# Fitting a minibinder to a TetR/AcrR family regulator

How can a small protein cover a greasy surface that is dotted with polar groups? Burying hydrocarbon is favorable, but burying an amide or a charge is costly unless it finds a partner. The mostly helical site considered here poses this problem. It belongs to a TetR/AcrR family transcriptional regulator C-terminal domain-containing protein from Roseobacteraceae. All structures and outcomes are computed predictions, with none measured in an assay.

Target sequence: MIERNCVMAPVPYDADRDLKAQLVDALEQSVIVITDKETLGLNRMVNAELLRDLDRAQAFYAELTTHNYPITQLIAGAMEAGTMRKADPSYAASQLLGLVKTFFFWPVYLLGERQDTSGIMEDCVNMFLSHYAADKEAAQ

Starting 64-residue, two-helix minibinder: LIHFDFKDGKLNEILTDFAKKWMEQNPELLGVSSVDELSKEEFEKYVEYFKNLIFYSFLTFAGP

Predicted structure:
């Protein structure tokens, strides 16, 4: 049994919960796991090696990109339920993660800076849902 | 915690190599002075743990 518990469970859509709340909860759990001090150190060691070894980097990322982001299942479920307009769930997940990485990952990863992020996750999700909310499609 | 089932191949080799290197450089994280103090079962458990942690961290945030 691994002593340190990493939250990597699938993130299924729950039709009985508010979509924004689910997205925020899932993303905040991912941030907690990924920005743990020891996890950042491990990630920095790996990235430093990959930047110096193009063959290893190409092999690593070719295989990595065949997998879905952990949040993709949640997004796909919301699209299937009609709570989000239908689109490519993996593409939508990558857009959302890009927004989140800017505020919750890169500052601590590159600079060691832990910022006050109050309200920022909600803003990222609001921006994402302003594009993907089903109500715009229904109005047409 | 989801345990990814890495197939034999280049990704598994790369992840295994990195996991072992991390452990060799940081034995204090495992409660030992050297990875040589770990039983085979403990060593293999930690290798699998760190393989999954690397993969998850890159899949989520640090990848392209």
């Amino acid at each position: 049994m691994i002593e340190r518990n990493c939250v990597m469970a699938p993130v299924p859509y729950d039709a009985d919960r508010d979509l924004k709340a689910q997205l925020v909860d899932a993303l905040e759990q991912s941030v907690i796991v990924i920005t743990d001090k020891e996890t950042l150190g491990l990630n920095r060691m790996v990235n430093a090696e990959l930047l110096r070894d193009l063959d290893r980097a190409q092999a690593f990322y070719a295989e990595l990109t065949t997998h879905n982001y952990p949040i993709t299942q949640l997004i796909a479920g919301a699209m299937e339920a009609g709570t989000m307009r239908k689109a490519d769930p993996s593409y939508a997940a990558s857009q959302l993660l890009g927004l989140v990485k800017t505020f919750f990952f890169w500052p601590v990863y590159l600079l060691g800076e832990r910022q006050d992020t109050s309200g920022i996750m909600e803003d990222c999700v609001n921006m994402f849902l302003s594009h993907y909310a089903a109500d715009k499609e229904a109005a047409q | 915690l989801i345990h990814f089932d890495f197939k034999d191949g280049k990704l598994n080799e790369i992840l295994t190599d990195f996991a072992k290197k991390w452990m060799e450089q940081n034995p204090e994280l495992l409660g030992v002075s050297s990875v040589d103090e770990l039983s085979k079962e403990e060593f293999e458990k930690y290798v699998e743990y760190f393989k999954n942690l690397i993969f998850y961290s890159f899949l989520t945030f640090a990848g392209p």

Each design edits the template, meaning the best binder so far. Residues belong to the binder unless identified as the target's.

## Design 1: F18L

F18, in helix 1, rests against target M45, V46, E49, L50 and R56. What does F18L do?

Result: The edit is predicted to be tolerated, and the template stays. Leucine touches only target V46 and E49, but apparently supplies enough hydrophobic bulk.

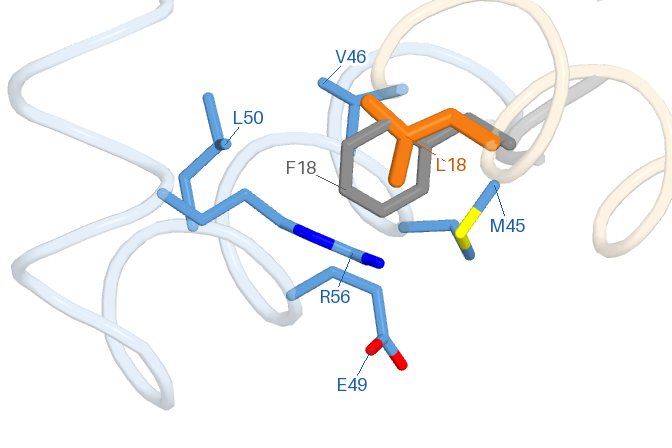
F18L beside target M45, V46, E49, L50 and R56, with the old side chain gray, the new one orange and target residues blue. In every panel, a dashed line is a polar contact in that particular model; the text goes by what most predictions agree on, which may be fewer bonds.

## Design 2: L11K

L11, in helix 1, touches target F60 and E63. How does L11K fare?

Result: Predicted affinity falls. Lysine forms a salt bridge with target E63 and reaches A59, but both it and binder I14 lose target F60. The ion pair probably cannot repay the lost nonpolar packing.

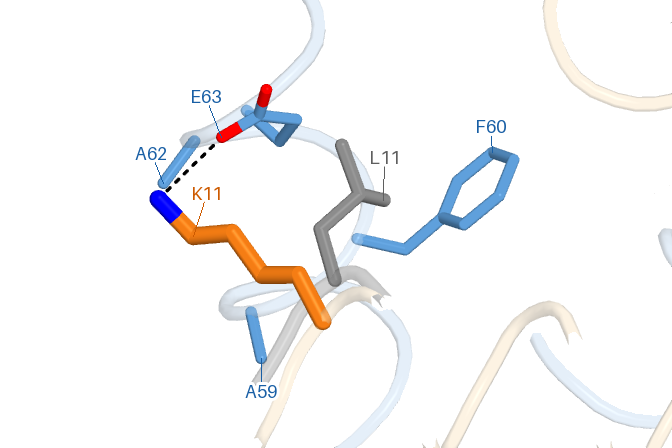
L11K with target A59, F60, A62 and E63.

## Design 3: L53I

L53, in helix 2, lies on target T39 and L42. Does moving its branch point with L53I matter?

Result: The predicted effect is neutral, so L53 stays. Isoleucine keeps both partners and adds target M8, suggesting that either shape fits.

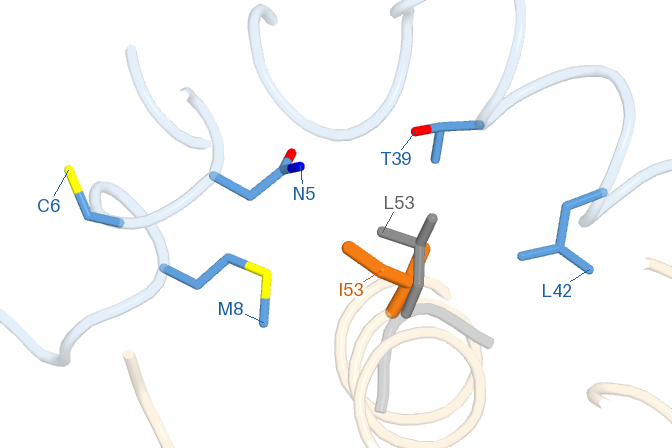
L53I near target M8, T39 and L42.

## Design 4: W22L+T60Y

W22, in helix 1, covers target G41, L42 and M45, while binder T60, in helix 2, touches target I34. What follows from W22L+T60Y?

Result: This design is predicted to bind far more weakly. Leucine loses target G41, and tyrosine exchanges target I34 for M8, S30, V33 and P70. Those are also partners of binder Y56, so crowding is plausible, although losing the broad tryptophan ring could matter as much.

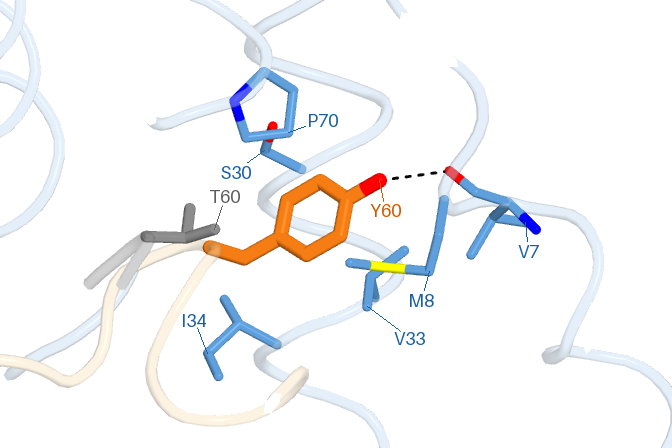
T60Y among target M8, S30, V33, I34 and P70.

## Design 5: L11V+L59R

L11 contacts target F60 and E63; binder L59, in helix 2, meets target L64, H67, N68 and P70. How does L11V+L59R compare?

Result: Predicted affinity rises, and both edits enter the template. Valine keeps leucine's partners. Arginine lies against target L64 and Y69 and hydrogen-bonds to the backbone of target L64 and H67. Satisfying carbonyls near a helix end may explain the gain, but this design alone cannot separate the edits.

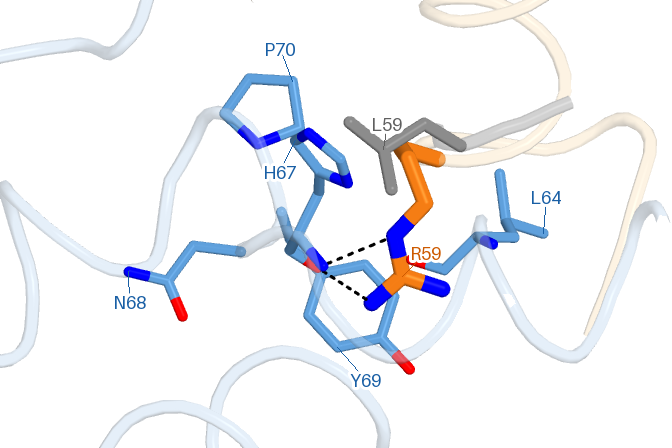
L59R with target L64, H67, N68, Y69 and P70.

## Design 6: K21H+Y46D

K21, in helix 1, touches target M45 and forms a salt bridge with target E49. Binder Y46, in helix 2, has no consistent target partner. What is the effect of K21H+Y46D?

Result: The predicted effect is strongly negative. Histidine keeps target M45 but loses E49, while aspartate pairs with target R4. The lost bridge may contribute, as may replacing a large ring with aspartate, a poor helix former.

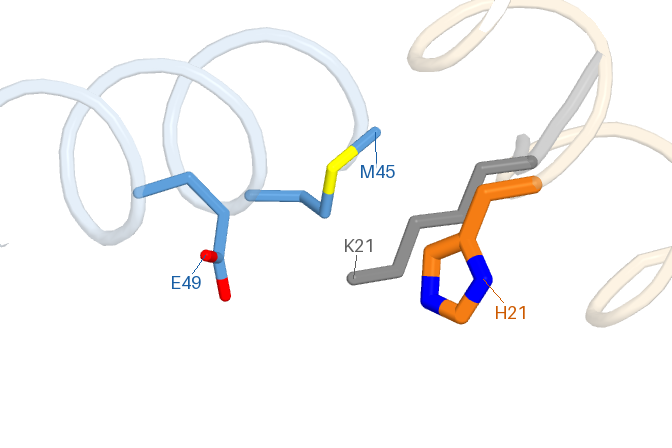
K21H beside target M45 and E49.

## Design 7: Y56F

Y56, in helix 2, sits among target M8, V33, I34 and P70 and hydrogen-bonds to target S30. What happens when Y56F removes its hydroxyl?

Result: Predicted affinity falls sharply. The ring keeps its nonpolar neighbors and adds target V7, but the bond to target S30 disappears. That bond probably holds the ring in position and satisfies a sheltered polar group.

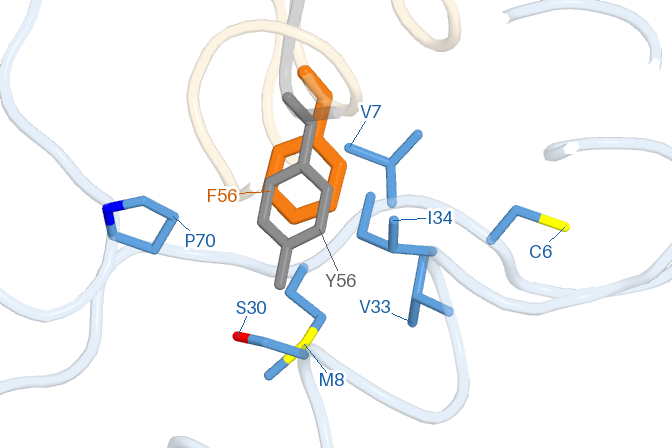
Y56F among target V7, M8, S30, V33, I34 and P70.

## Design 8: Y46R

Y46 still lacks a lasting contact with the target. What does Y46R change?

Result: Predicted affinity holds about level, and the edit is not kept. Arginine reaches target M1, but touching a probably mobile chain end seems to add little.

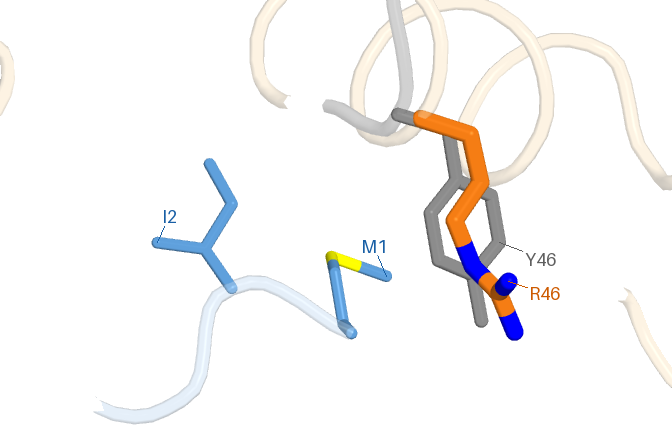
Y46R near target M1 and I2.

## Design 9: V11L

V11 touches target F60 and E63. How does V11L, restoring the original residue, fare?

Result: The design is predicted to bind more tightly and becomes the template. Leucine additionally reaches target L64 and H67, probably filling the space better. Binder H3 also gains a backbone hydrogen bond with target M8. Only L59R now differs from the start, so the net gain belongs to that edit.

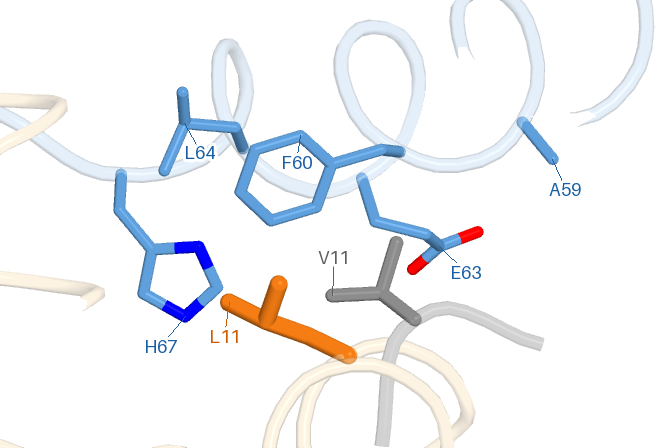
V11L with target F60, E63, L64 and H67.

## Design 10: Y49F

Y49, in helix 2, leans on target I2 and M8. What comes of removing its hydroxyl with Y49F?

Result: Little changes in predicted affinity, and Y49 stays. Phenylalanine retains target M8 but loses I2. Unlike binder Y56, this tyrosine makes no hydrogen bond to the target, which may explain the tolerance.

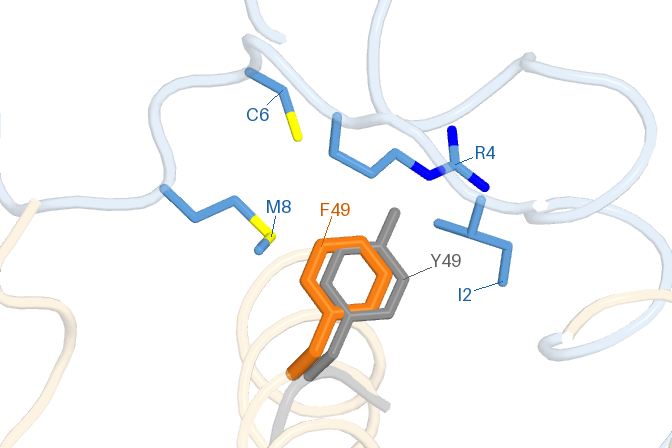
Y49F near target I2, R4, C6 and M8.

## Design 11: I14K+R59W

I14, in helix 1, covers target A59 and F60. Binder R59 touches target L64 and Y69 and bonds to the target H67 backbone. What does I14K+R59W do?

Result: The pair is predicted to be very damaging. Lysine loses target A59, while tryptophan loses target L64 despite bonding to the backbone of target H67 and N68. Either a charge on a nonpolar patch or a rigid ring in arginine's place could be responsible.

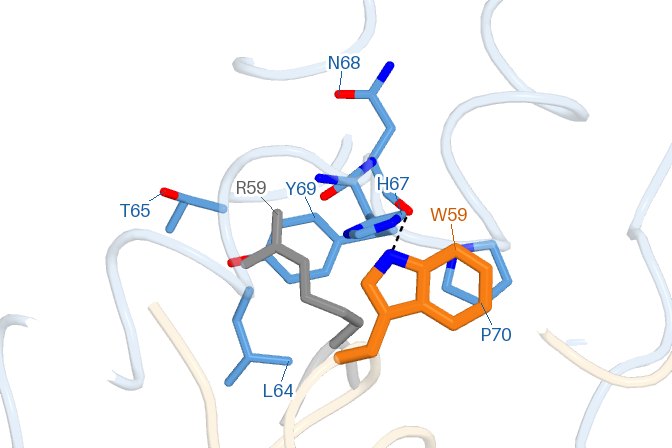
R59W with target L64, H67, N68, Y69 and P70.

## Design 12: F18A

In this template, F18 contacts target V46, E49, L50 and R56. How does F18A compare?

Result: A large fall in predicted affinity follows. Alanine only grazes target M45 and V46. Since leucine is tolerated in design 1, the position seems to need hydrophobic volume more than aromaticity.

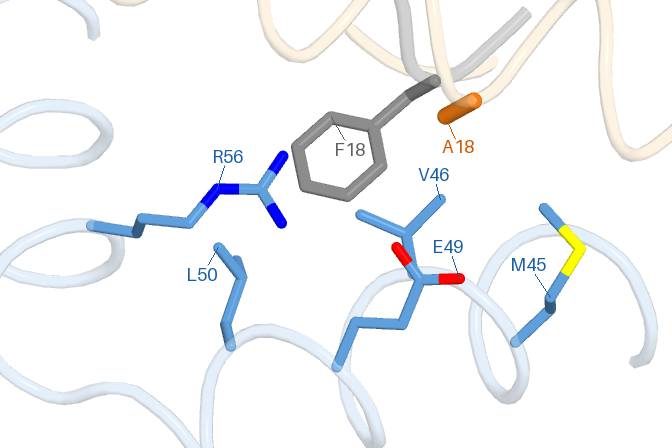
F18A beside target M45, V46, E49, L50 and R56.

## Design 13: D17Y

D17, in helix 1, just brushes target R56. What is the effect of D17Y?

Result: The edit is predicted to be tolerated, without displacing the template. Tyrosine contacts and hydrogen-bonds to target E49 and R56. Meanwhile binder F18 loses target R56 and binder K21 loses packing against target E49, so gains and losses may cancel.

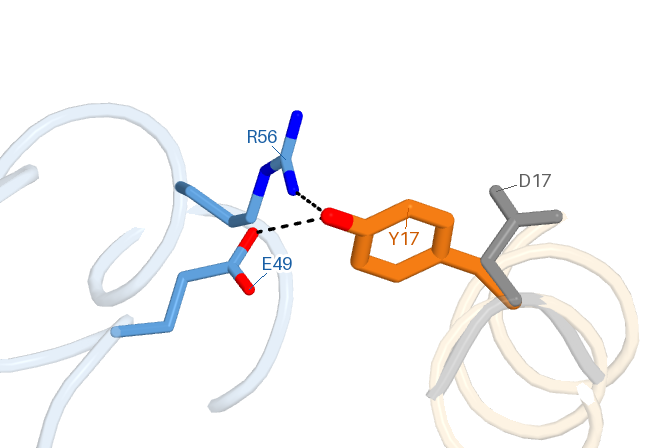
D17Y with target E49 and R56.

## Design 14: K21Q+F55H

K21 meets target M45 and pairs with target E49; binder F55, in helix 2, rests on target L64 and H67. What follows from K21Q+F55H?

Result: Predicted affinity is about the same, and neither edit is kept. Glutamine retains target M45 without the salt bridge. Histidine keeps phenylalanine's partners and hydrogen-bonds to target H67. The edits may each be neutral or may offset one another.

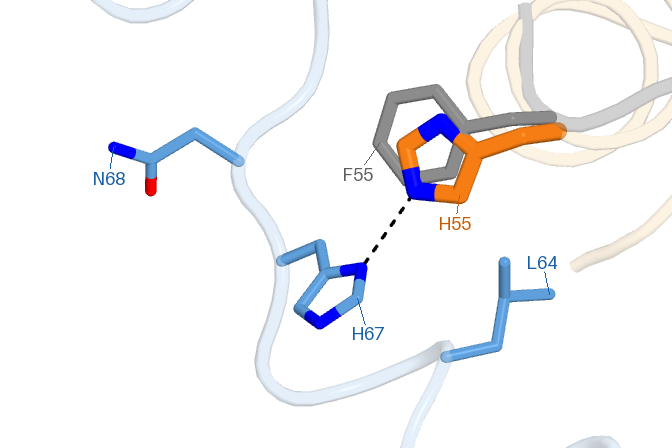
F55H beside target L64, H67 and N68.

## Design 15: F4H+R59F

F4, in the opening loop, touches target M8, A9, P10 and P70. Binder R59 engages target L64, Y69 and the H67 backbone. How does F4H+R59F fare?

Result: Binding is predicted to be far weaker. Histidine trades the old contacts for target H67. Phenylalanine lies against target L64, H67, N68 and Y69, but its ring cannot replace arginine's hydrogen bond. Either loss could account for the drop.

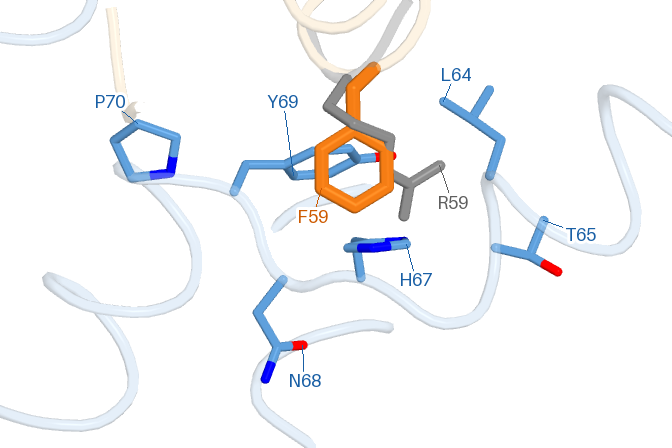
R59F with target L64, H67, N68 and Y69.

## Design 16: F55H+F58H

F55 touches target L64 and H67. Binder F58, a turn along helix 2, nestles among target V46, N47, L50, F60, Y61 and L64. What does F55H+F58H do?

Result: The predicted effect is positive, and both edits are kept. H55 hydrogen-bonds to target H67. H58 bonds to target N43 and Y61 while staying against F60, Y61 and L64. Histidine probably suits this mixed surface by combining a flat ring with polar nitrogens. Design 14 hints that F58H matters more, but neither edit is tested alone.

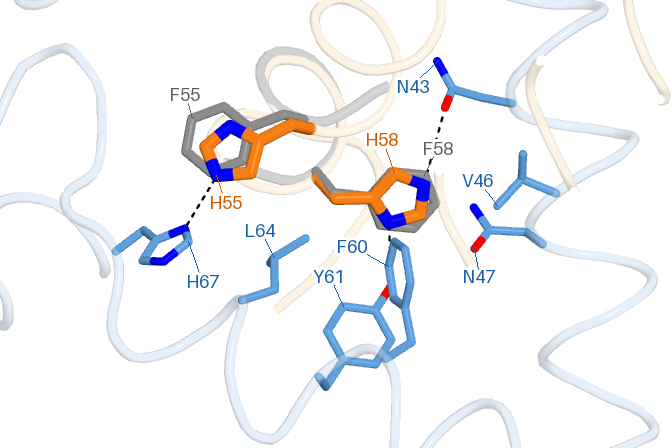
F55H+F58H among target N43, F60, Y61, L64 and H67.

## What this target wants

Design 16 is the overall best. It carries F55H+F58H+L59R and is predicted to bind far more tightly than the start, with a confidently modelled interface.

Final sequence: LIHFDFKDGKLNEILTDFAKKWMEQNPELLGVSSVDELSKEEFEKYVEYFKNLIHYSHRTFAGP

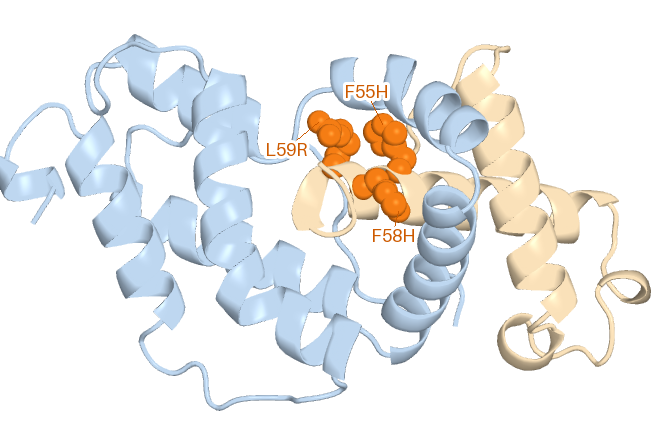
The final complex, with the target pale blue, the binder pale orange and side chains that differ from the start as orange spheres.

On helix 1, the predictions favor hydrophobic bulk: leucine at 11 against target F60, and phenylalanine or leucine at 18 against target V46. On helix 2, they favor side chains that both pack and hydrogen-bond: tyrosine at 56 for target S30, arginine at 59 for the target H67 backbone, and histidines together at 55 and 58 for target H67, N43 and Y61. Binder F61 also makes broad contact, including target V31, I34 and F105, but is untested. Positions 17, 49 and 53 accept the replacements tried, and 46 accepts arginine.

The predictions argue against lysine at 11, alanine at 18 and removing the hydroxyl at 56. They also disfavor W22L+T60Y, K21H+Y46D, I14K+R59W and F4H+R59F, although the responsible edit in each pair remains unknown.